Engineer: The target is the CID domain of CID domain-containing protein 1 from Caenorhabditis elegans: MADFTEQTLRQKLTNLSNHPSSIQTTSAWLLQNHSNRELIIRVWLKTVKKETHGSKIVNLLYVANDVSQNARKTCPQFKDEFFPAIESSFRHAIELKNAKEVEHAIGKLINVWKDRQIFTPSQCKRLHEVHQQVK

The starting design is a 67-residue minibinder: SSKLTPEEREELIQEIIMFGNYVPGWIASFLSELKNGEISEKQAKDDREDIKRKLKVLGELIEEAMN

Backbone model:
């Protein structure tokens, strides 16, 4: 098993693909390393902010989604600590040119999180307000 | 490509081992919640579908390693 390092973390996040196994296995690895969640969240956000391609940003959003939805079984704090970074990523993403794919993914994620009660109604309202600034 | 370098194959095998250890723990946690009445009917339905997806991914990884 690959040891947890910041270098390995950056490689996994940079190499995310839209393949179902890529998102789920990366998410599982992050959850198994939840003791490093502060570093994980920081590097994840930096990766989002460095990325300019919408499809790659969508992959990063989807791994954060998978971690947040699965955190209850492993580390509930991971989900709550991830939220400020997710909000910041949404504010970054709405400033990008040709961000229609990302805008669409953001709308879908907010609906799923509200429906499954992953984040509180107040948190979902904050994300919705950010999403409406694109429109 | 279906052709893996030795390094790529080793990384895939380690990924399979990690994920193959993760999935049984996830299932055990789910079953414990069901047994103890700690999960709603809706959450149980969602979790059952998540288990199916996890098992499918594990199978796909194993098939990829065999190519």
């Amino acid at each position: 098993m690959a040891d947890f390092t910041e270098q390995t973390l950056r490689q996994k996040l940079t190499n995310l693909s839209n393949h179902p196994s890529s998102i789920q296995t990366t998410s599982a690895w992050l959850l198994q390393n939840h003791s490093n969640r502060e570093l994980i969240i920081r590097v994840w956000l930096k990766t989002v902010k460095k990325e300019t391609h919408g499809s790659k940003i969508v992959n990063l959003l989807y791994v954060a989604n998978d971690v947040s939805q699965n955190a209850r079984k492993t580390c509930p704090q991971f989900k709550d600590e991830f939220f400020p970074a997710i909000e910041s990523s949404f504010r970054h993403a709405i400033e990008l040119k040709n961000a229609k794919e990302v805008e669409h993914a953001i709308g879908k994620l907010i609906n799923v999180w509200k429906d499954r009660q992953i984040f509180t109604p107040s948190q979902c309202k904050r994300l919705h307000e950010v999403h409406q600034q694109v429109k | 490509s279906s052709k893996l370098t030795p390094e790529e194959r080793e990384e895939l095998i380690q990924e399979i081992i990690m994920f193959g250890n993760y999935v049984p723990g996830w299932i055990a946690s789910f079953l414990s919640e069901l047994k103890n009445g700690e999960i709603s009917e809706k959450q149980a339905k969602d979790d059952r579908e998540d288990i199916k997806r996890k098992l499918k991914v594990l199978g796909e990884l194993i098939e990829e390693a065999m190519n």

How does it sit?

Analyst: All structures and binding effects here are a prediction model's presumably reasonable estimates, not measurements. Two binder helices meet the target. On helix 1, Gln14, Glu15, Met18, Phe19 and Tyr22 cover a patch including target Met1, Gln24, Thr25, Ala28 and Trp29, while Trp26, Ser29 and Glu33 reach the stretch around target Lys73. On helix 2, Asp46 and Asp47 pair with positive target side chains, Lys54 hydrogen-bonds to target Asn70, and Val57 and Leu61 rest on target Ser21. Residues are the binder's unless I assign them to the target.

Engineer: What does p.Phe19Gln do in helix 1?

Analyst: The mutant is predicted to bind far more weakly, so the start remains the incumbent, our best design so far. Phe19 lies against target Gln24, Thr25 and Ala28; with glutamine, no reliable pose emerges. A polar amide probably cannot replace the ring's broad nonpolar surface.

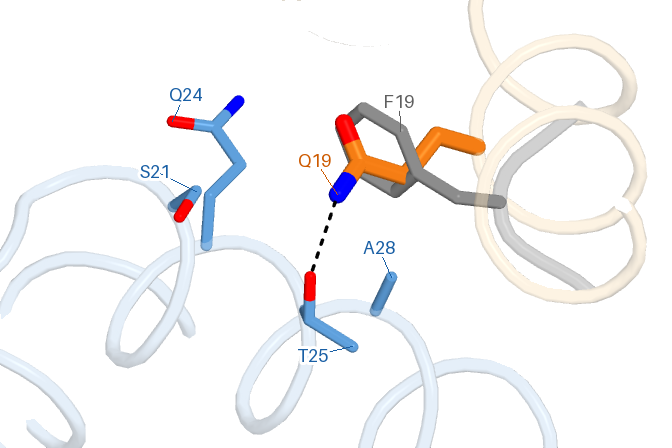
Binder p.Phe19Gln, with the old side chain gray, the new one orange, and target Ser21, Gln24, Thr25 and Ala28 blue. Here and below, any dashes link polar atoms that lie close in one sampled model; a bond that most other predictions lack is treated as absent in the text.

Engineer: And p.Trp26Tyr, further along that helix?

Analyst: It is predicted to bind more tightly and becomes the incumbent. Both rings hydrogen-bond to target Asn70 and touch target Lys73, but tyrosine also nestles against that asparagine. The smaller ring may fit more comfortably.

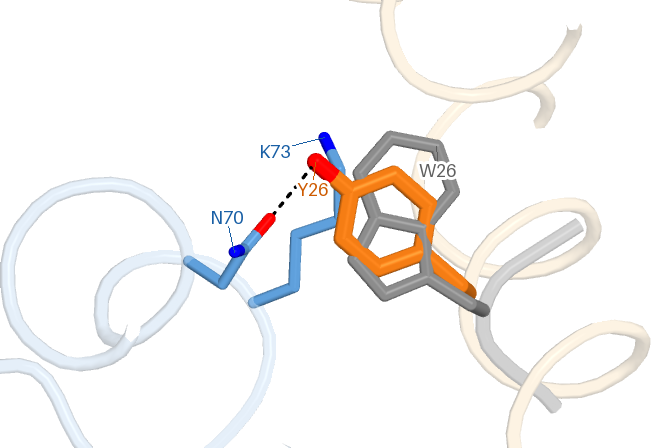
Binder p.Trp26Tyr beside target Asn70 and Lys73.

Engineer: What about p.Glu15Ile with p.Asp46Tyr, one on each helix?

Analyst: Both carry forward, as the mutant is predicted to bind more tightly. Ile15 still touches target Thr25, without glutamate's hydrogen bond or its contact with target Met1. Tyr46 gives up a salt bridge to target Arg116 but stays against it and hydrogen-bonds to target Asp115. Elsewhere, Asp50 and Lys54 lose polar links. Added nonpolar surface may compensate, though neither replacement is isolated here.

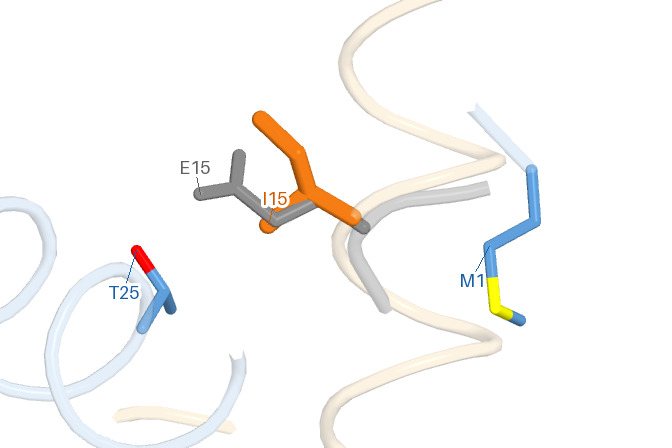
Binder p.Glu15Ile near target Met1 and Thr25.

Engineer: How do p.Gln14Pro, p.Arg53Lys and p.Glu64Lys fare?

Analyst: This mutant is predicted to bind more tightly and takes over. Pro14 only grazes target Met1, losing glutamine's hydrogen bond to its backbone. On helix 2, position 53 remains positive beside target Arg116, and position 64 has no lasting contact. Asp50 regains its salt bridge to target Arg116, and Lys54 its hydrogen bond to target Asn70, so the benefit may be indirect.

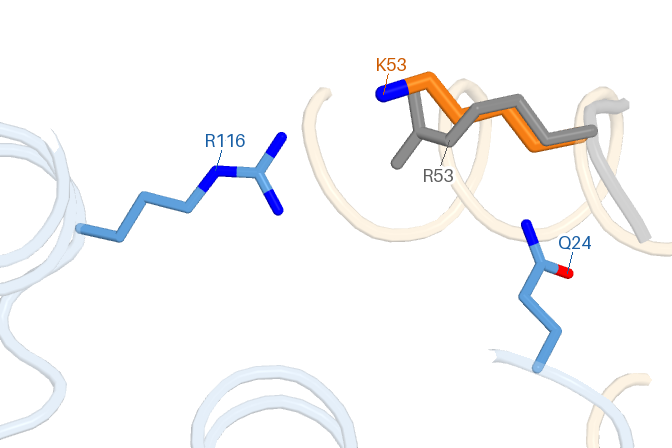
Binder p.Arg53Lys with target Gln24 and Arg116.

Engineer: And p.Lys52Gln plus p.Gly59Ala in helix 2?

Analyst: The incumbent stays, since this pair is predicted to bind more weakly. Neither position steadily touches the target, before or after. Lys53 shifts onto target Gln24, however, and Asp50 leaves target Arg116 for the vicinity of target Asp66. Trading attraction for repulsion could explain the loss.

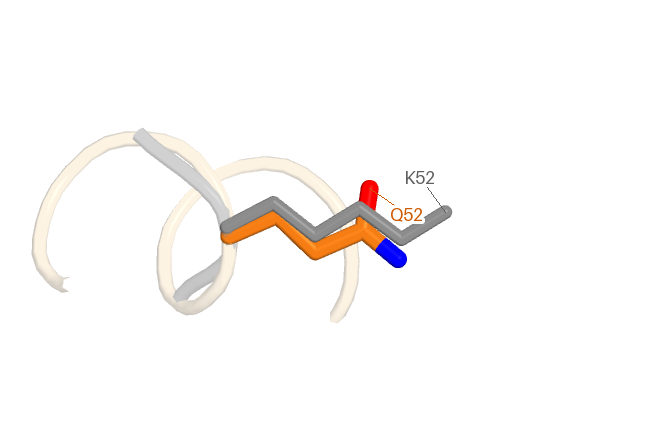
Binder p.Lys52Gln, with no target residue near enough to draw.

Engineer: What comes of p.Ser2Lys, p.Arg48Tyr and p.Lys56Ala?

Analyst: The mutant is predicted to bind slightly more tightly, and all three are kept. Position 2 is in a loop and the others in helix 2. None engages the target in either form, so contacts leave this small gain unexplained.

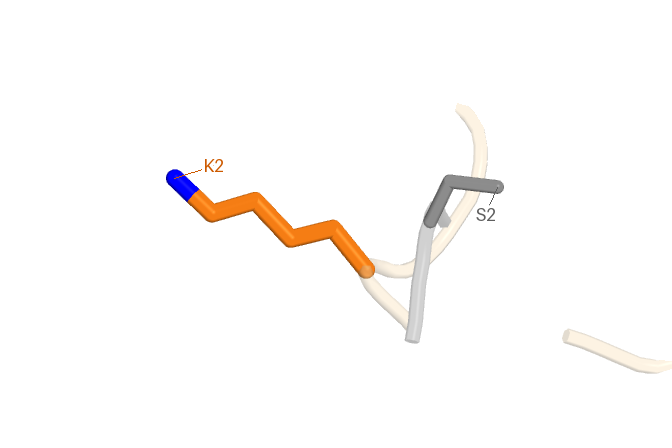
Binder p.Ser2Lys, with the old binder overlaid on the new pose and no target residue within drawing range.

Engineer: Suppose we revert with p.Tyr46Asp?

Analyst: Predicted binding is about the same, and Tyr46 stays. Both residues lean on target Arg116. Aspartate adds a salt bridge there but sits near negative target Asp115, effects that may cancel. This suggests Ile15 mattered more in the earlier pair, although the background has since changed.

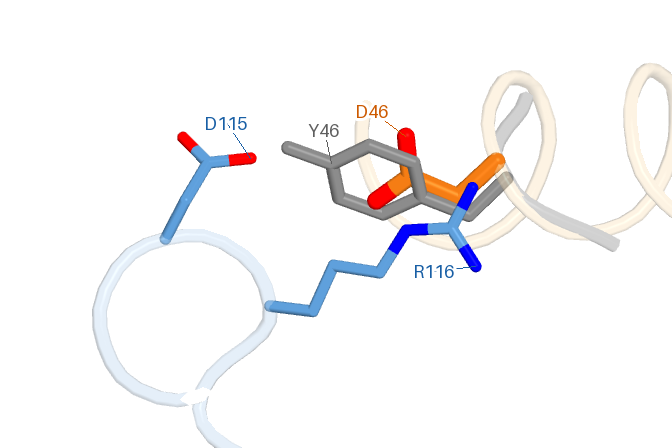
Binder p.Tyr46Asp beside target Asp115 and Arg116.

Engineer: What about p.Met18Phe in helix 1?

Analyst: That mutant is predicted to bind far more weakly and is dropped. Methionine fits among target Thr25, Ala28, Trp29 and Gln32. Phenylalanine exchanges the threonine contact for target Met1, while Tyr26 and Asp47 lose their hold on target Lys73. A rigid ring may disturb the seating that a flexible chain allows.

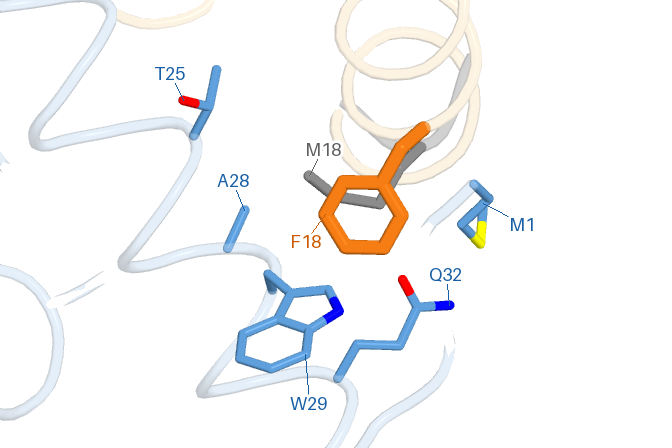
Binder p.Met18Phe among target Met1, Thr25, Ala28, Trp29 and Gln32.

Engineer: And p.Tyr22His, p.Lys45Arg and p.Lys54Met together?

Analyst: The combination is predicted to bind far more weakly, leaving the incumbent in place. His22 touches target Ala28 as tyrosine does, and position 45 stays out of steady contact. Met54 cannot make lysine's hydrogen bond to target Asn70. That may contribute, but hardly explains so large a drop.

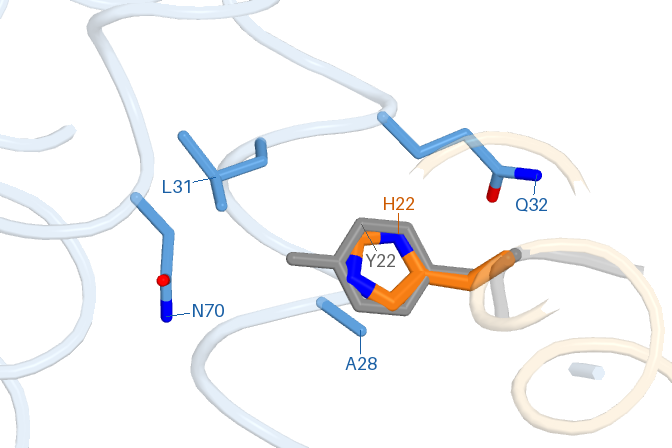
Binder p.Tyr22His with target Ala28, Leu31, Gln32 and Asn70.

Engineer: What does p.Pro24Ala do?

Analyst: It gives a new incumbent, predicted to bind more tightly. Neither residue holds the target, and the interface actually sheds the links from Met18 to target Thr25 and from Tyr26 to target Asn70. The cause may lie within helix 1: proline interrupts backbone hydrogen bonding, whereas alanine favors a helix.

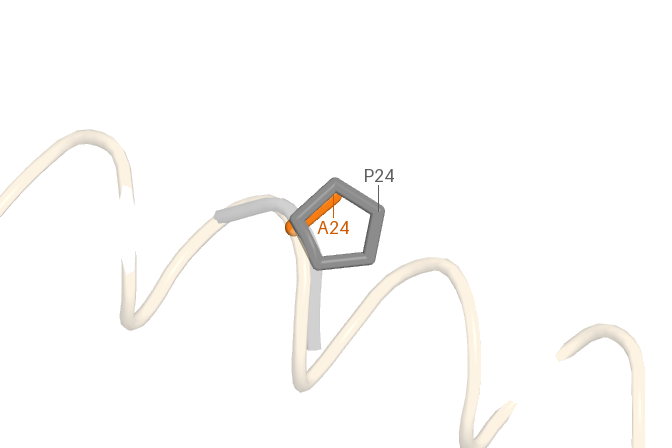
Binder p.Pro24Ala, with no target residue close enough to show.

Engineer: How about p.Tyr26Glu, p.Ser29Asp and p.Leu61Gln?

Analyst: Predicted to bind far more weakly, this mutant is set aside. In the incumbent, Tyr26 and Ser29 lie against target Lys73, and Leu61 against target Ser21. The mutant cannot be placed with confidence. Acids near a lysine might seem attractive, but lost nonpolar packing may matter more; no single replacement can be blamed.

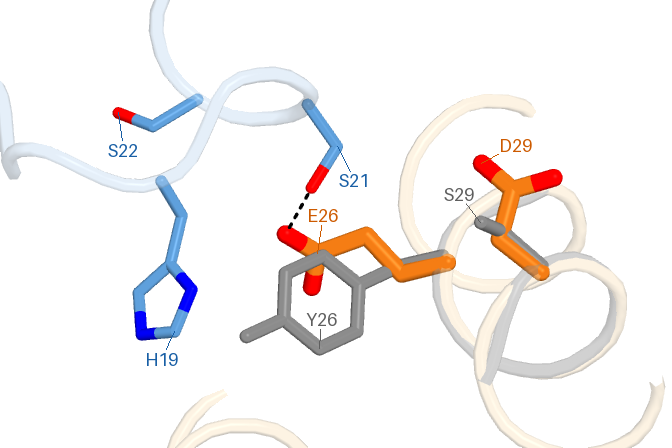
Binder p.Tyr26Glu and p.Ser29Asp, with the old binder overlaid on the new pose and target His19, Ser21 and Ser22 drawn.

Engineer: And p.Phe30Tyr, p.Glu33Ile and p.Asp47Gly?

Analyst: None is kept, as the mutant is predicted to bind more weakly. Glu33 and Asp47, on different helices, each form salt bridges with target Arg72 and Lys73. Ile33 merely touches the lysine, Gly47 reaches nothing, and Tyr30 loses phenylalanine's faint contact with that lysine. Lost charge pairing is a likely cost, despite new polar links elsewhere.

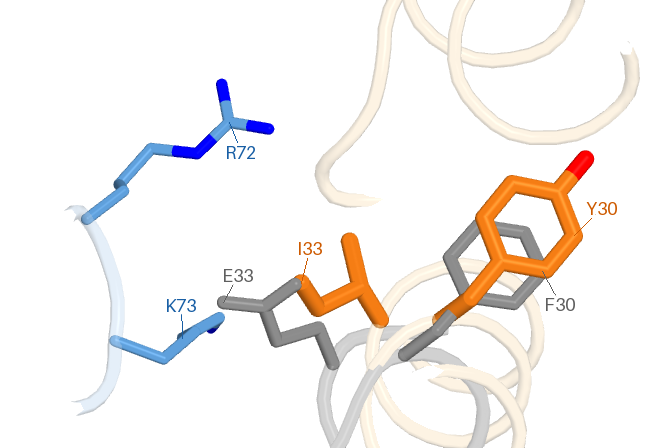
Binder p.Glu33Ile and p.Phe30Tyr near target Arg72 and Lys73.

Engineer: What happens with p.Gln43Arg in helix 2?

Analyst: Expected binding hardly changes, so Gln43 remains. Both side chains rest on target Arg72. Arginine adds a hydrogen bond to the backbone of target Arg116, perhaps offset by bringing a positive charge beside target Arg72.

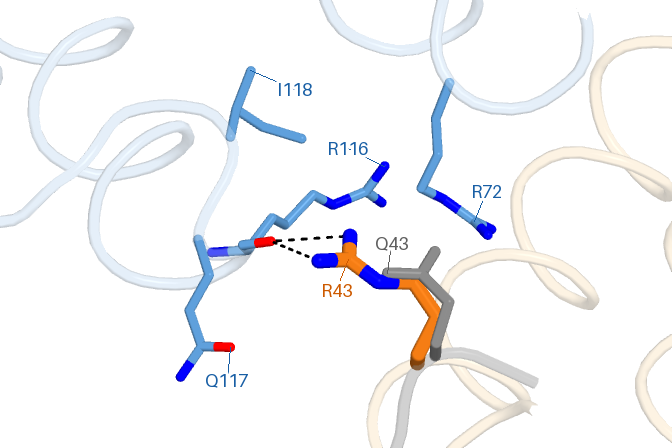
Binder p.Gln43Arg with target Arg72, Arg116, Gln117 and Ile118.

Engineer: And p.Phe19Ser with p.Tyr46Gln?

Analyst: This pair is predicted to bind far more weakly, and the incumbent holds. Ser19 only brushes target Gln24 and Thr25 and loses target Ala28. Gln46 stays on target Arg116 without tyrosine's hydrogen bond to the backbone of target Asp115. Given the earlier single replacements at both positions, losing Phe19 is the likelier cause.

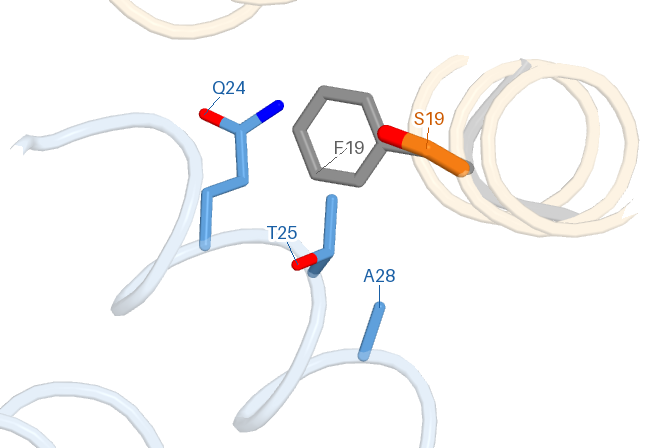
Binder p.Phe19Ser beside target Gln24, Thr25 and Ala28.

Engineer: What of p.Tyr22His, p.Tyr26Phe and p.Asn67Gln?

Analyst: The mutant is predicted to bind about as tightly as the incumbent, which stays. His22 keeps target Ala28 but loses target Leu31, Phe26 preserves the contact with target Lys73, and terminal position 67 remains free. The Tyr26 hydroxyl appears dispensable here, and His22 is tolerated in this company.

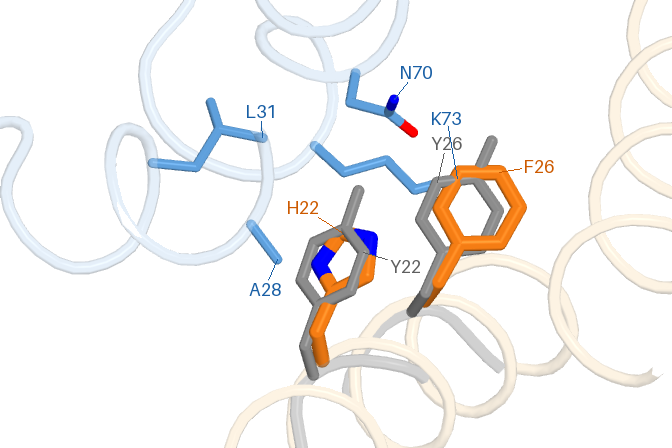
Binder p.Tyr22His and p.Tyr26Phe with target Ala28, Leu31, Asn70 and Lys73.

Engineer: How do p.Lys42Ser and p.Asp47Trp fare in helix 2?

Analyst: With both, the design is predicted to bind far more weakly, so neither carries forward. Ser42 loses a marginal contact with target Asp115. Trp47 forfeits the salt bridges to target Arg72 and Lys73 and scarcely reaches the arginine, while Tyr26 and Gln43 lose packing. Lost charge and added bulk at 47 plausibly dominate, though they are not isolated.

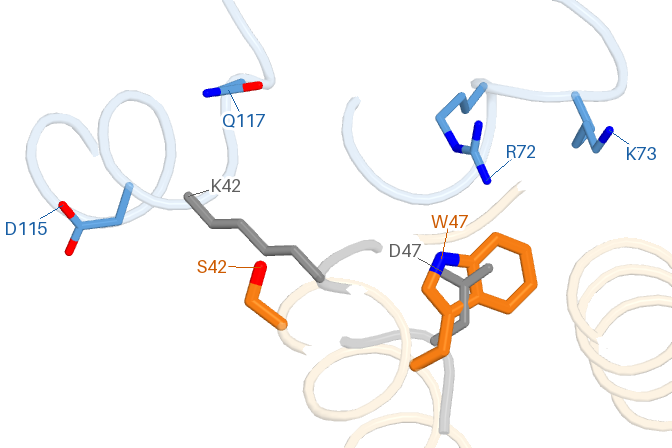
Binder p.Asp47Trp and p.Lys42Ser near target Arg72, Lys73, Asp115 and Gln117.

Engineer: And p.Lys54Met, p.Ala65Val and p.Asn67Gln?

Analyst: This mutant is predicted to bind slightly more weakly and is not kept. Positions 65 and 67 stay clear of the target. Met54 loses the hydrogen bond to target Asn70, but Tyr26 gains one there, possibly softening the cost. Met54 alone therefore seems unlikely to explain the large drop in its earlier combination.

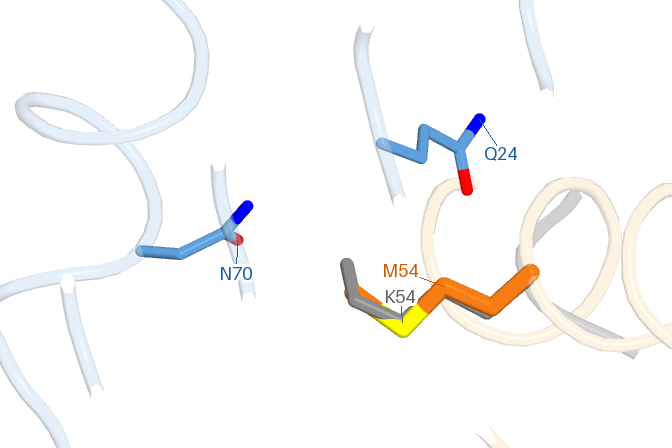
Binder p.Lys54Met beside target Gln24 and Asn70.

Engineer: What about p.Pro14Gln, p.Ile15Leu and p.Lys54Leu?

Analyst: The incumbent remains, with the mutant predicted to bind more weakly. Gln14 touches target Met1 less than proline does, while Leu15 keeps target Thr25. Leu54 cannot hydrogen-bond to target Asn70, although Tyr26 again does. Met18 and Leu61 also lose packing, so several small costs may add up.

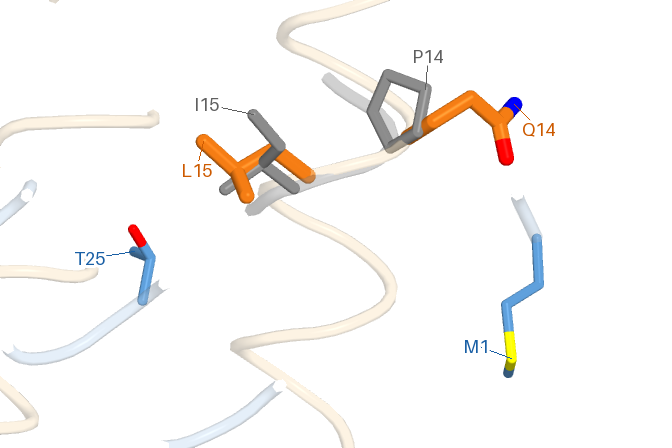
Binder p.Ile15Leu and p.Pro14Gln with target Met1 and Thr25.

Engineer: And p.Tyr46Asn?

Analyst: Predicted binding is essentially unchanged, and tyrosine is retained. Asn46 still meets target Arg116 but loses the hydrogen bond to the backbone of target Asp115. Lys42 gains both a hydrogen bond and a salt bridge to that aspartate, which may compensate.

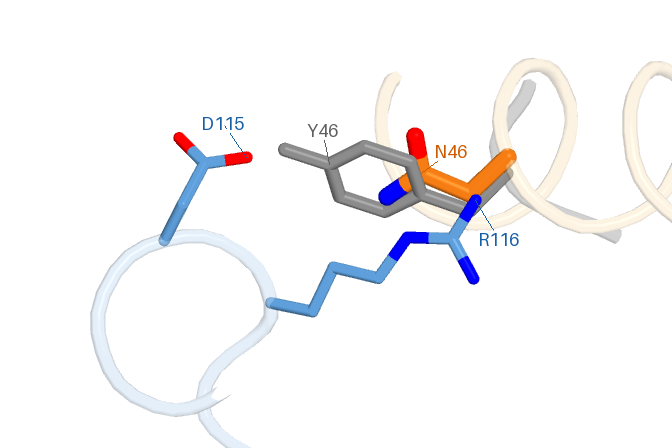
Binder p.Tyr46Asn beside target Asp115 and Arg116.

Engineer: Which design ranks highest overall?

Analyst: The incumbent carrying p.Ser2Lys, p.Gln14Pro, p.Glu15Ile, p.Pro24Ala, p.Trp26Tyr, p.Asp46Tyr, p.Arg48Tyr, p.Arg53Lys, p.Lys56Ala and p.Glu64Lys. It is predicted to bind far more tightly than the start, with a confidently modelled interface. Its sequence is: SKKLTPEEREELIPIIIMFGNYVAGYIASFLSELKNGEISEKQAKYDYEDIKKKLAVLGELIEKAMN

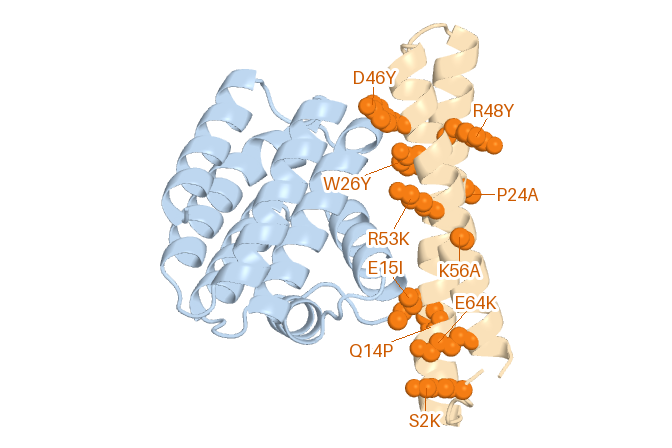
The whole final complex, with the target pale blue, the binder pale orange, and side chains that differ from the start as orange spheres.

Engineer: So what does this target want from a binder?

Analyst: The predictions most clearly favor aromatic Phe19 and flexible, nonpolar Met18 around target Ala28, with alanine over proline at 24. They prefer tyrosine to tryptophan at 26, beside target Lys73, where phenylalanine also seems acceptable.

With less certainty, because the replacements come in groups, they favor nonpolar Ile15 on target Thr25, acidic Glu33 and Asp47 facing target Arg72 and Lys73, and Lys54 donating a hydrogen bond to target Asn70. Keeping Asp50 paired with target Arg116 may also help. Position 46 is permissive, accepting tyrosine, aspartate or asparagine.

The predictions argue against glutamine or serine at 19, phenylalanine at 18, removing the acid at 47, and combining acids at 26 and 29 with a polar residue at 61.